The target is a bacterial protein containing a DUF985 domain. Its site is a surface of strands and adjoining loops, where prolines and aromatic rings lie among charged side chains.

Target sequence: MMQDLIRQLDLRPHPEGGHYRETLRLPPGSDGRSRMTAILFLLGPGERSHWHRVDAAELWLWHAGAPLTLAIADEPPLRLGANVTAGERPQALVPADAWQAAWAEQGWALVSCVVAPGFDFAGFELAPPDWQPRG

The starting design is a helical minibinder of 75 residues: SKYLEELVDLMIENGVIDPGEKEEVYNLIEEMGFTEDALEQLVNRLKKMSPEERKRVLMKVYKRVMFVKYRLENQ

A model of the two together, with the target as the first chain:
Amino acid sequence: MMQDLIRQLDLRPHPEGGHYRETLRLPPGSDGRSRMTAILFLLGPGERSHWHRVDAAELWLWHAGAPLTLAIADEPPLRLGANVTAGERPQALVPADAWQAAWAEQGWALVSCVVAPGFDFAGFELAPPDWQPRG
Amino acid sequence: SKYLEELVDLMIENGVIDPGEKEEVYNLIEEMGFTEDALEQLVNRLKKMSPEERKRVLMKVYKRVMFVKYRLENQ
Repeated sequence: MMQDLIRQLDLRPHPEGGHYRETLRLPPGSDGRSRMTAILFLLGPGERSHWHRVDAAELWLWHAGAPLTLAIADEPPLRLGANVTAGERPQALVPADAWQAAWAEQGWALVSCVVAPGFDFAGFELAPPDWQPRG
Repeated sequence: SKYLEELVDLMIENGVIDPGEKEEVYNLIEEMGFTEDALEQLVNRLKKMSPEERKRVLMKVYKRVMFVKYRLENQ
């Protein structure tokens, strides 16, 4: 199942974990920054998106699979998924400059991650491998 | 890739990496899966930045490269 999704969606290994493909990169504005970027992102069991932050809002949208855990800063983690009556959220917003991480525990999860204004290295920060936010 | 080569050359020119690291850094960035559009936009933005901001951004790229290297060594 997961390998078929990778092939059918033409996903590439993500450097931080999982598989992804950038599906949208709007042209840059006068400042040279894309106005919006989006990726498809697939995380399997034991894979994670390591702690990072970006200088723009990032919207996570769950599409398929198992629930995905999303941690934002020092807040209790939330669950992305389809089961709204059980407290899962189909989408969640990570505010600009908030540390974020995600992982799949119960099975693979397919999401989109949309960043507006678009992802740019000038505003990106990756935490060291053993780093965690303090509560 | 033309833009990937240019990105790595900018890292050398700005003192972020030594020239002897060029091939290793090139290969690691290539594994990160950037599209040509993403590389082009990054390089074009870097060229328009002040030297101080350019080096700061290139250091962020370098940190990502070292994270990829760490993951590969700990597989």

Binder helix 4 lies along target P15 and E16 and reaches target F121 and F124, while helix 3 meets target R25, D120 and F121. Each trial makes one or more replacements in the working design, meaning the best design so far, and these are carried forward only where stated. All structures and outcomes here are predicted by computation, and none has been checked by experiment.

Trial 1 combines T35->N in a loop with Q41->Y and R45->Q in helix 3, and scores far below the starting design. Binder T35 only grazes target E22, but Q41 hydrogen-bonds to target R25, and R45 forms a salt bridge with target D120 and a hydrogen bond to the backbone of target D31. The variant cannot be placed reliably, so its contacts are unknown and no single replacement can be blamed.

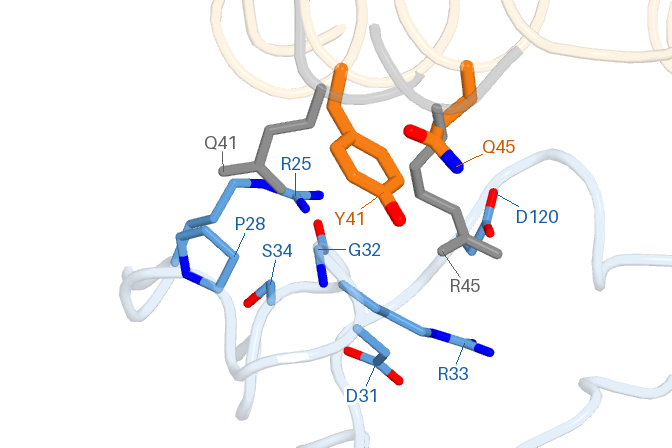
Q41->Y and R45->Q near target R25, D31 and D120, with old side chains in gray, new ones in orange and target residues in blue. Only one of the repeated predictions is pictured each time, with dashes for its possible hydrogen bonds; some don't hold up in repeat predictions, and the text doesn't count them.

Trial 2, R64->I in helix 4, scores level with the working design. Isoleucine gives up the salt bridge to target E16 but still rests against target P15, F121 and F124, which suggests that packing matters more here than charge.

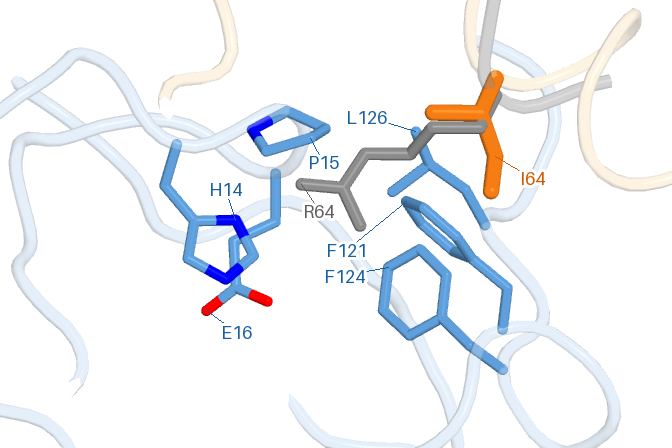
R64->I among target P15, E16, F121 and F124.

Trial 3 makes K60->H, F67->Y and R71->K in helix 4, and the modelled interaction is essentially unchanged. Histidine keeps the hydrogen bond to the target backbone at F124 but loses that at A122. Tyrosine trades target H50 and P129 for P15, and lysine loses arginine's bonds to the backbone of target H14 and P15. Together, these losses appear tolerable.

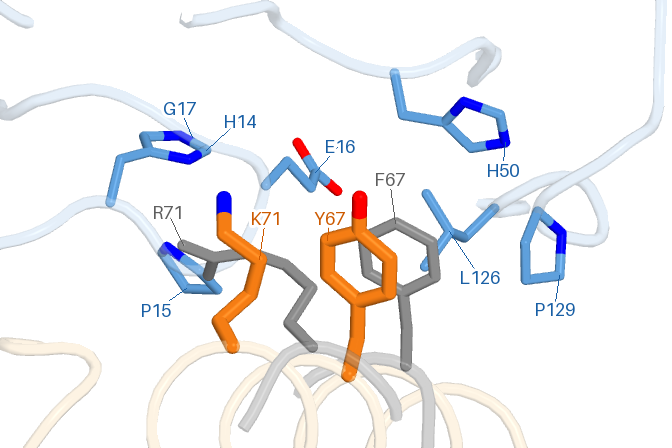
F67->Y and R71->K with target H14, P15, E16 and L126.

Trial 4, with M32->R in helix 2, A38->Q in helix 3 and R56->E in helix 4, is predicted to bind worse. The original residues touch target P15, R25 and the backbone of A122, respectively. Putting polar groups at nonpolar contacts may be costly, but the variant has no dependable pose in which to check this.

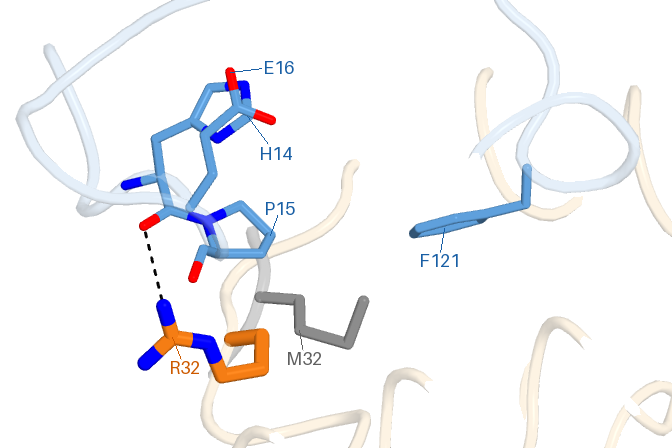
M32->R near target H14, P15 and E16.

Trial 5, Q41->L in helix 3, makes no appreciable difference to the score. Leucine still lies against target R25 but cannot hydrogen-bond to it, so glutamine's bond seems dispensable.

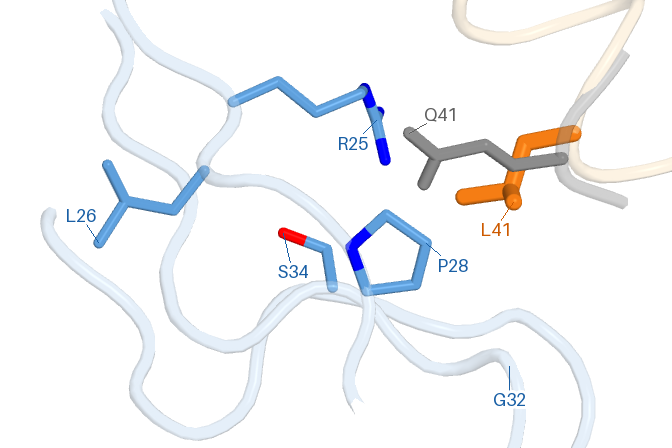
Q41->L beside target R25 and L26.

Trial 6 introduces R56->I, V57->W and R71->N in helix 4, a set that is expected to hurt. The arginines originally donate hydrogen bonds to the target backbone, and V57 sits against target F121 and A122. Tryptophan may be too bulky there, although the variant's placement is too uncertain to show a cause.

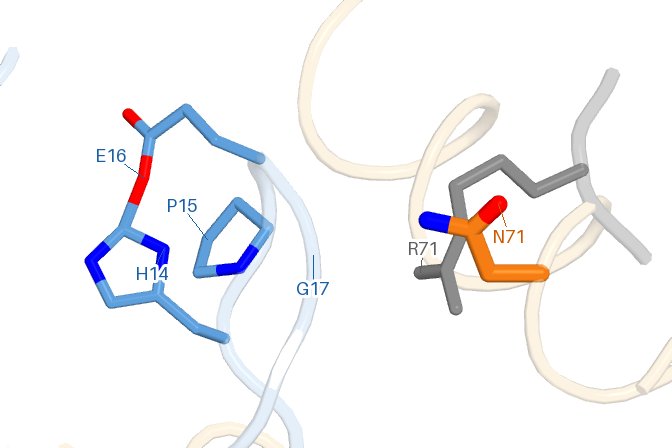
R71->N beside target H14, P15 and E16.

Trial 7 joins D37->W and A38->H in helix 3 with R71->I in helix 4, and is far inferior by the score. Larger rings replace side chains next to target R25, and isoleucine cannot make arginine's bonds to the backbone of target H14 and P15. Either change could matter, but no trustworthy complex emerges to distinguish them.

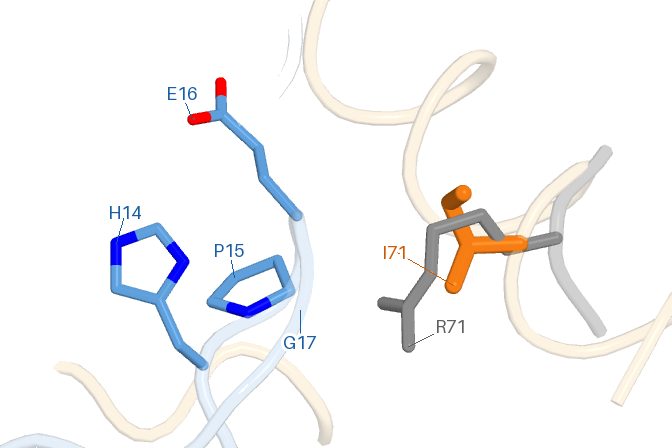
R71->I near target H14, P15 and E16, with the variant laid onto the earlier design's pose.

Trial 8, T35->S in the loop before helix 3, is neutral by the score. Serine hydrogen-bonds to target E22, which threonine only brushes, yet the added bond brings no evident benefit.

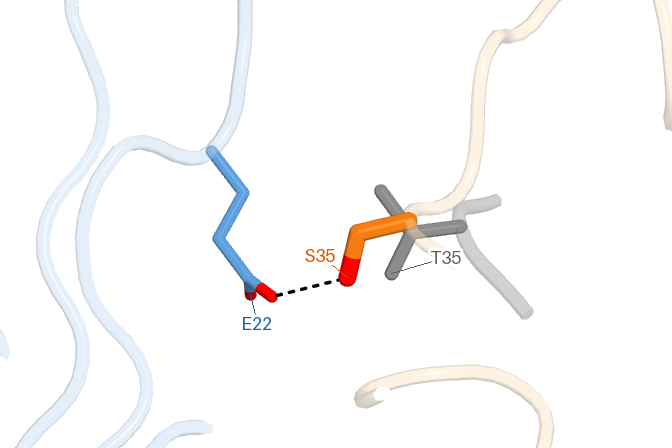
T35->S beside target E22.

Trial 9, D37->S in helix 3, leaves predicted binding about the same. Both side chains merely skim target R25, consistent with a peripheral position whose negative charge contributes little.

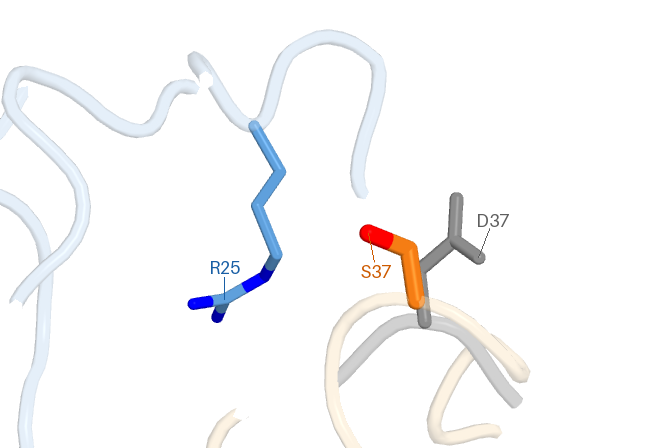
D37->S beside target R25.

Trial 10 spreads M32->Y, R45->N and R64->Y over helices 2, 3 and 4, and scores on a par with the working design. Binder Y32 meets target P13 instead of P15 and Y20, and N45 lacks the salt bridge to target D120. Binder Y64 loses the ion pair with target E16 but lies across P15, E16, F121, F124 and L126. Gains and losses may be cancelling.

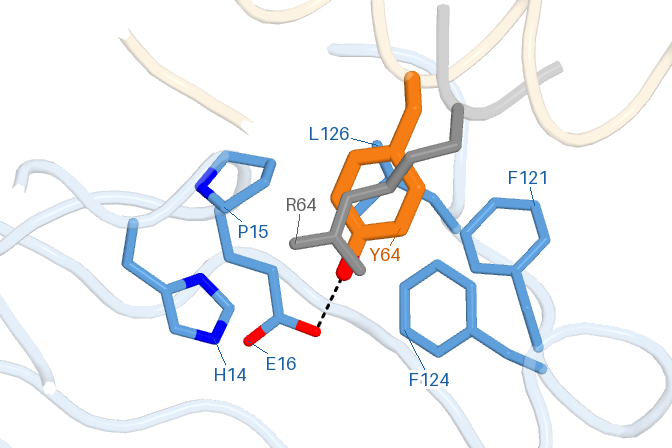
R64->Y among target P15, E16, F121, F124 and L126.

Trial 11, Y70->K in helix 4, has no clear effect on the modelled interaction. Tyrosine leans on target P129, whereas lysine finds no lasting partner, so this outlying contact appears unimportant.

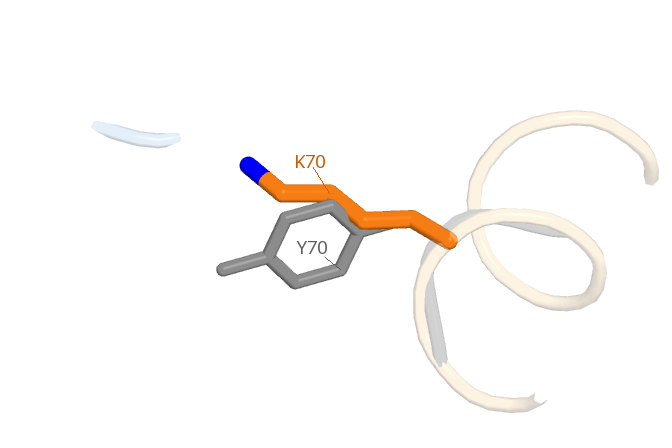
Y70->K, with the old binder laid onto the new pose and no target residue near enough to draw.

Trial 12, L42->E in helix 3, is predicted to bind better. Glutamate preserves leucine's contact with target F121, extends to target D120 and hydrogen-bonds to the F121 backbone. A carboxylate next to an aspartate might seem unfavorable, but it can accept a bond from a backbone amide while its methylene groups continue to pack. This plausibly outweighs losses elsewhere, including the bonds from binder R45 and R56 to the target backbone. E42 enters the working design.

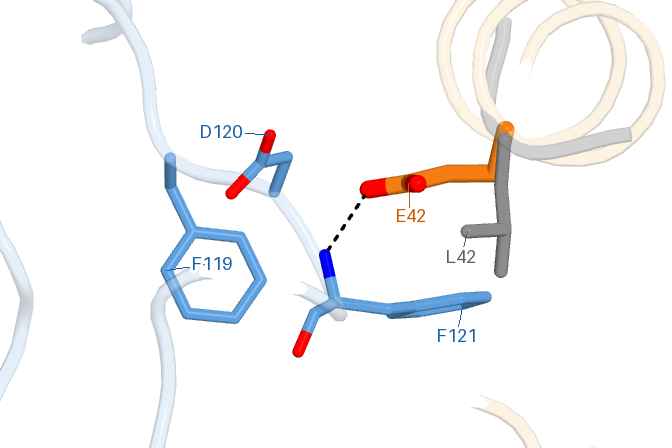
L42->E with target F119, D120 and F121.

Trial 13 repeats the loop replacement T35->S in the new working design, and the score hardly moves. This time threonine holds the hydrogen bond to target E22 and serine lets it go. Neither gaining nor losing that bond seems to count for much.

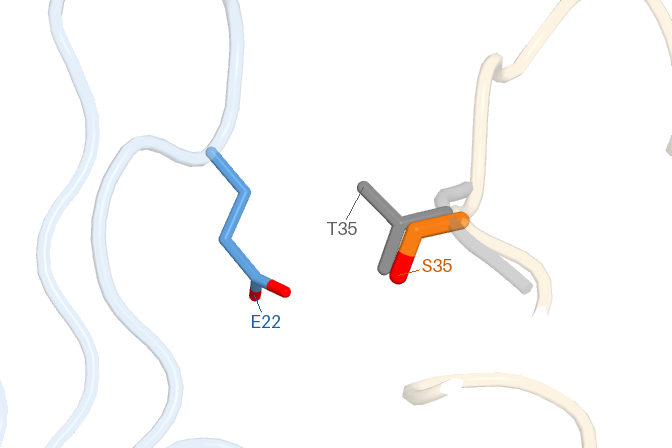
T35->S next to target E22.

In trial 14, V68->M in helix 4, the modelled interaction gets stronger. Both residues touch target P15, so the contacts alone do not explain the gain, though the longer, flexible methionine may fit the proline ring more closely. Elsewhere, binder R45 regains its bond to the backbone of target D31, and binder Y70 leaves target P129. M68 is retained.

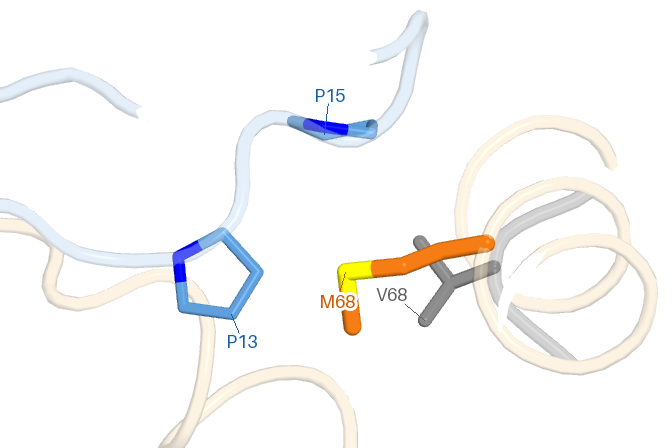
V68->M beside target P13 and P15.

Trial 15 combines D18->P in a loop with R64->Y and F67->L in helix 4, and scores above the working design. Binder position 18 has no persistent target contact before or after. Tyrosine exchanges the salt bridge for hydrogen bonds to target H14 and E16, while its ring covers target P15, E16, F121 and F124. Leucine releases target H50, L126 and P129 and settles against P15 and E16, and binder R71 gains contacts with target P13 and the G18 backbone. A ring with a polar tip seems well suited to this mixed patch, but Y64 also appears in the neutral trial 10 and cannot take sole credit. All three replacements are carried forward.

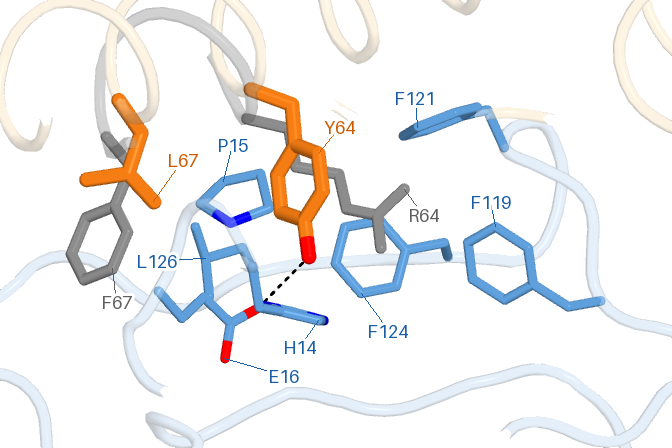
R64->Y and F67->L with target H14, P15, E16, F121 and F124.

Trial 16, with A38->M and E42->A in helix 3 and K60->T in helix 4, is inferior by the score. Methionine adds packing against target F119 and F121, but alanine loses glutamate's hold on target D120 and F121. Threonine touches target F124 without lysine's bonds to the A122 and F124 backbone, and binder Y64 loses its bond to target H14. The added packing apparently fails to repay these losses.

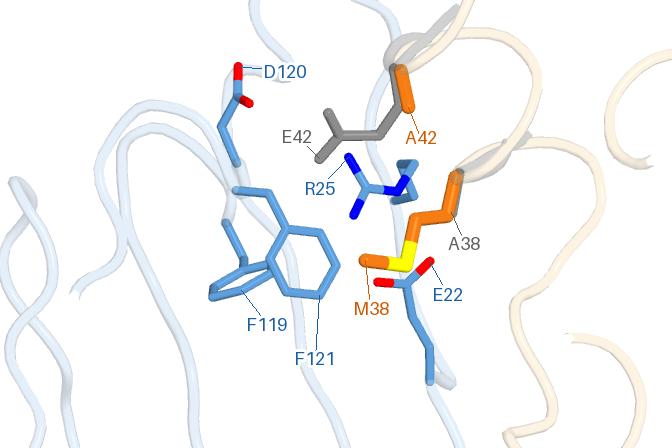
A38->M and E42->A near target R25, F119, D120 and F121.

Trial 17, L67->I in helix 4, scores about the same as the working design. Isoleucine keeps the contact with target P15 but not E16, while binder K63 gains a hydrogen bond to the backbone of target L126. Either aliphatic shape seems acceptable, and leucine stays.

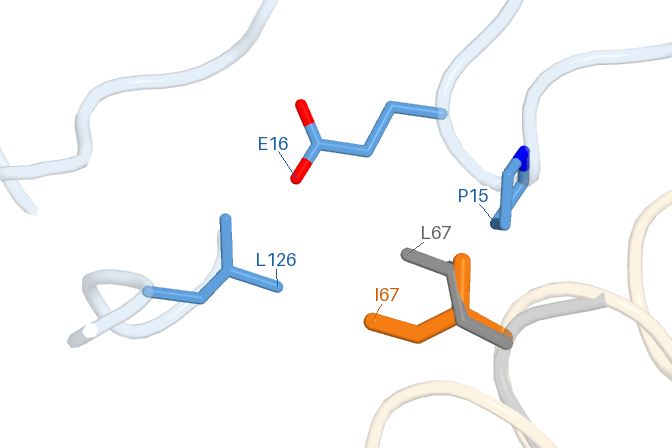
L67->I with target P15, E16 and L126.

The best design overall is that of trial 15, which carries D18->P, L42->E, R64->Y, F67->L and V68->M. It is predicted to bind far better than the starting design, and its interface is modelled with confidence.

Final sequence: SKYLEELVDLMIENGVIPPGEKEEVYNLIEEMGFTEDALEQEVNRLKKMSPEERKRVLMKVYKYVMLMKYRLENQ

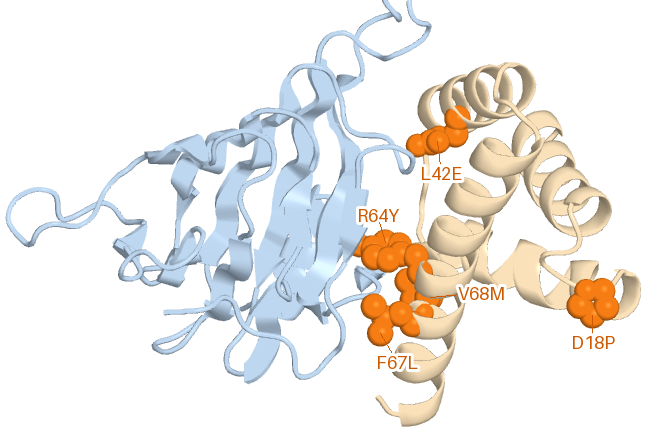
The final complex, with the target in pale blue, the binder in pale orange and side chains that differ from the start as orange spheres.

The predictions favor a binder that covers two target patches, one around P15 and the other around F121 and F124, and adds hydrogen bonds to the nearby backbone. At target P15, they favor methionine at binder position 68, accompanied by M32, leucine or isoleucine at 67, and R71 reaching the target backbone. Tyrosine at binder position 64 spans both patches and is favored in combination with P18 and L67. At target F121, they favor glutamate at binder position 42, alongside nonpolar F34, V57 and V61, with binder K60 bonding to the target backbone and R45 pairing with target D120. Only E42 and M68 show their benefit as single replacements.

Binder positions 35, 37, 41 and 70 tolerate the single replacements tried but gain nothing from them. The predictions disfavor sets that enlarge binder A38 or V57, put a charge at 32, or remove the hydrogen bonds of E42 and K60 together, and they strongly disfavor the combination of N35, Y41 and Q45. Each of these cautions rests on replacements made in groups, so it applies most firmly to the combination tried.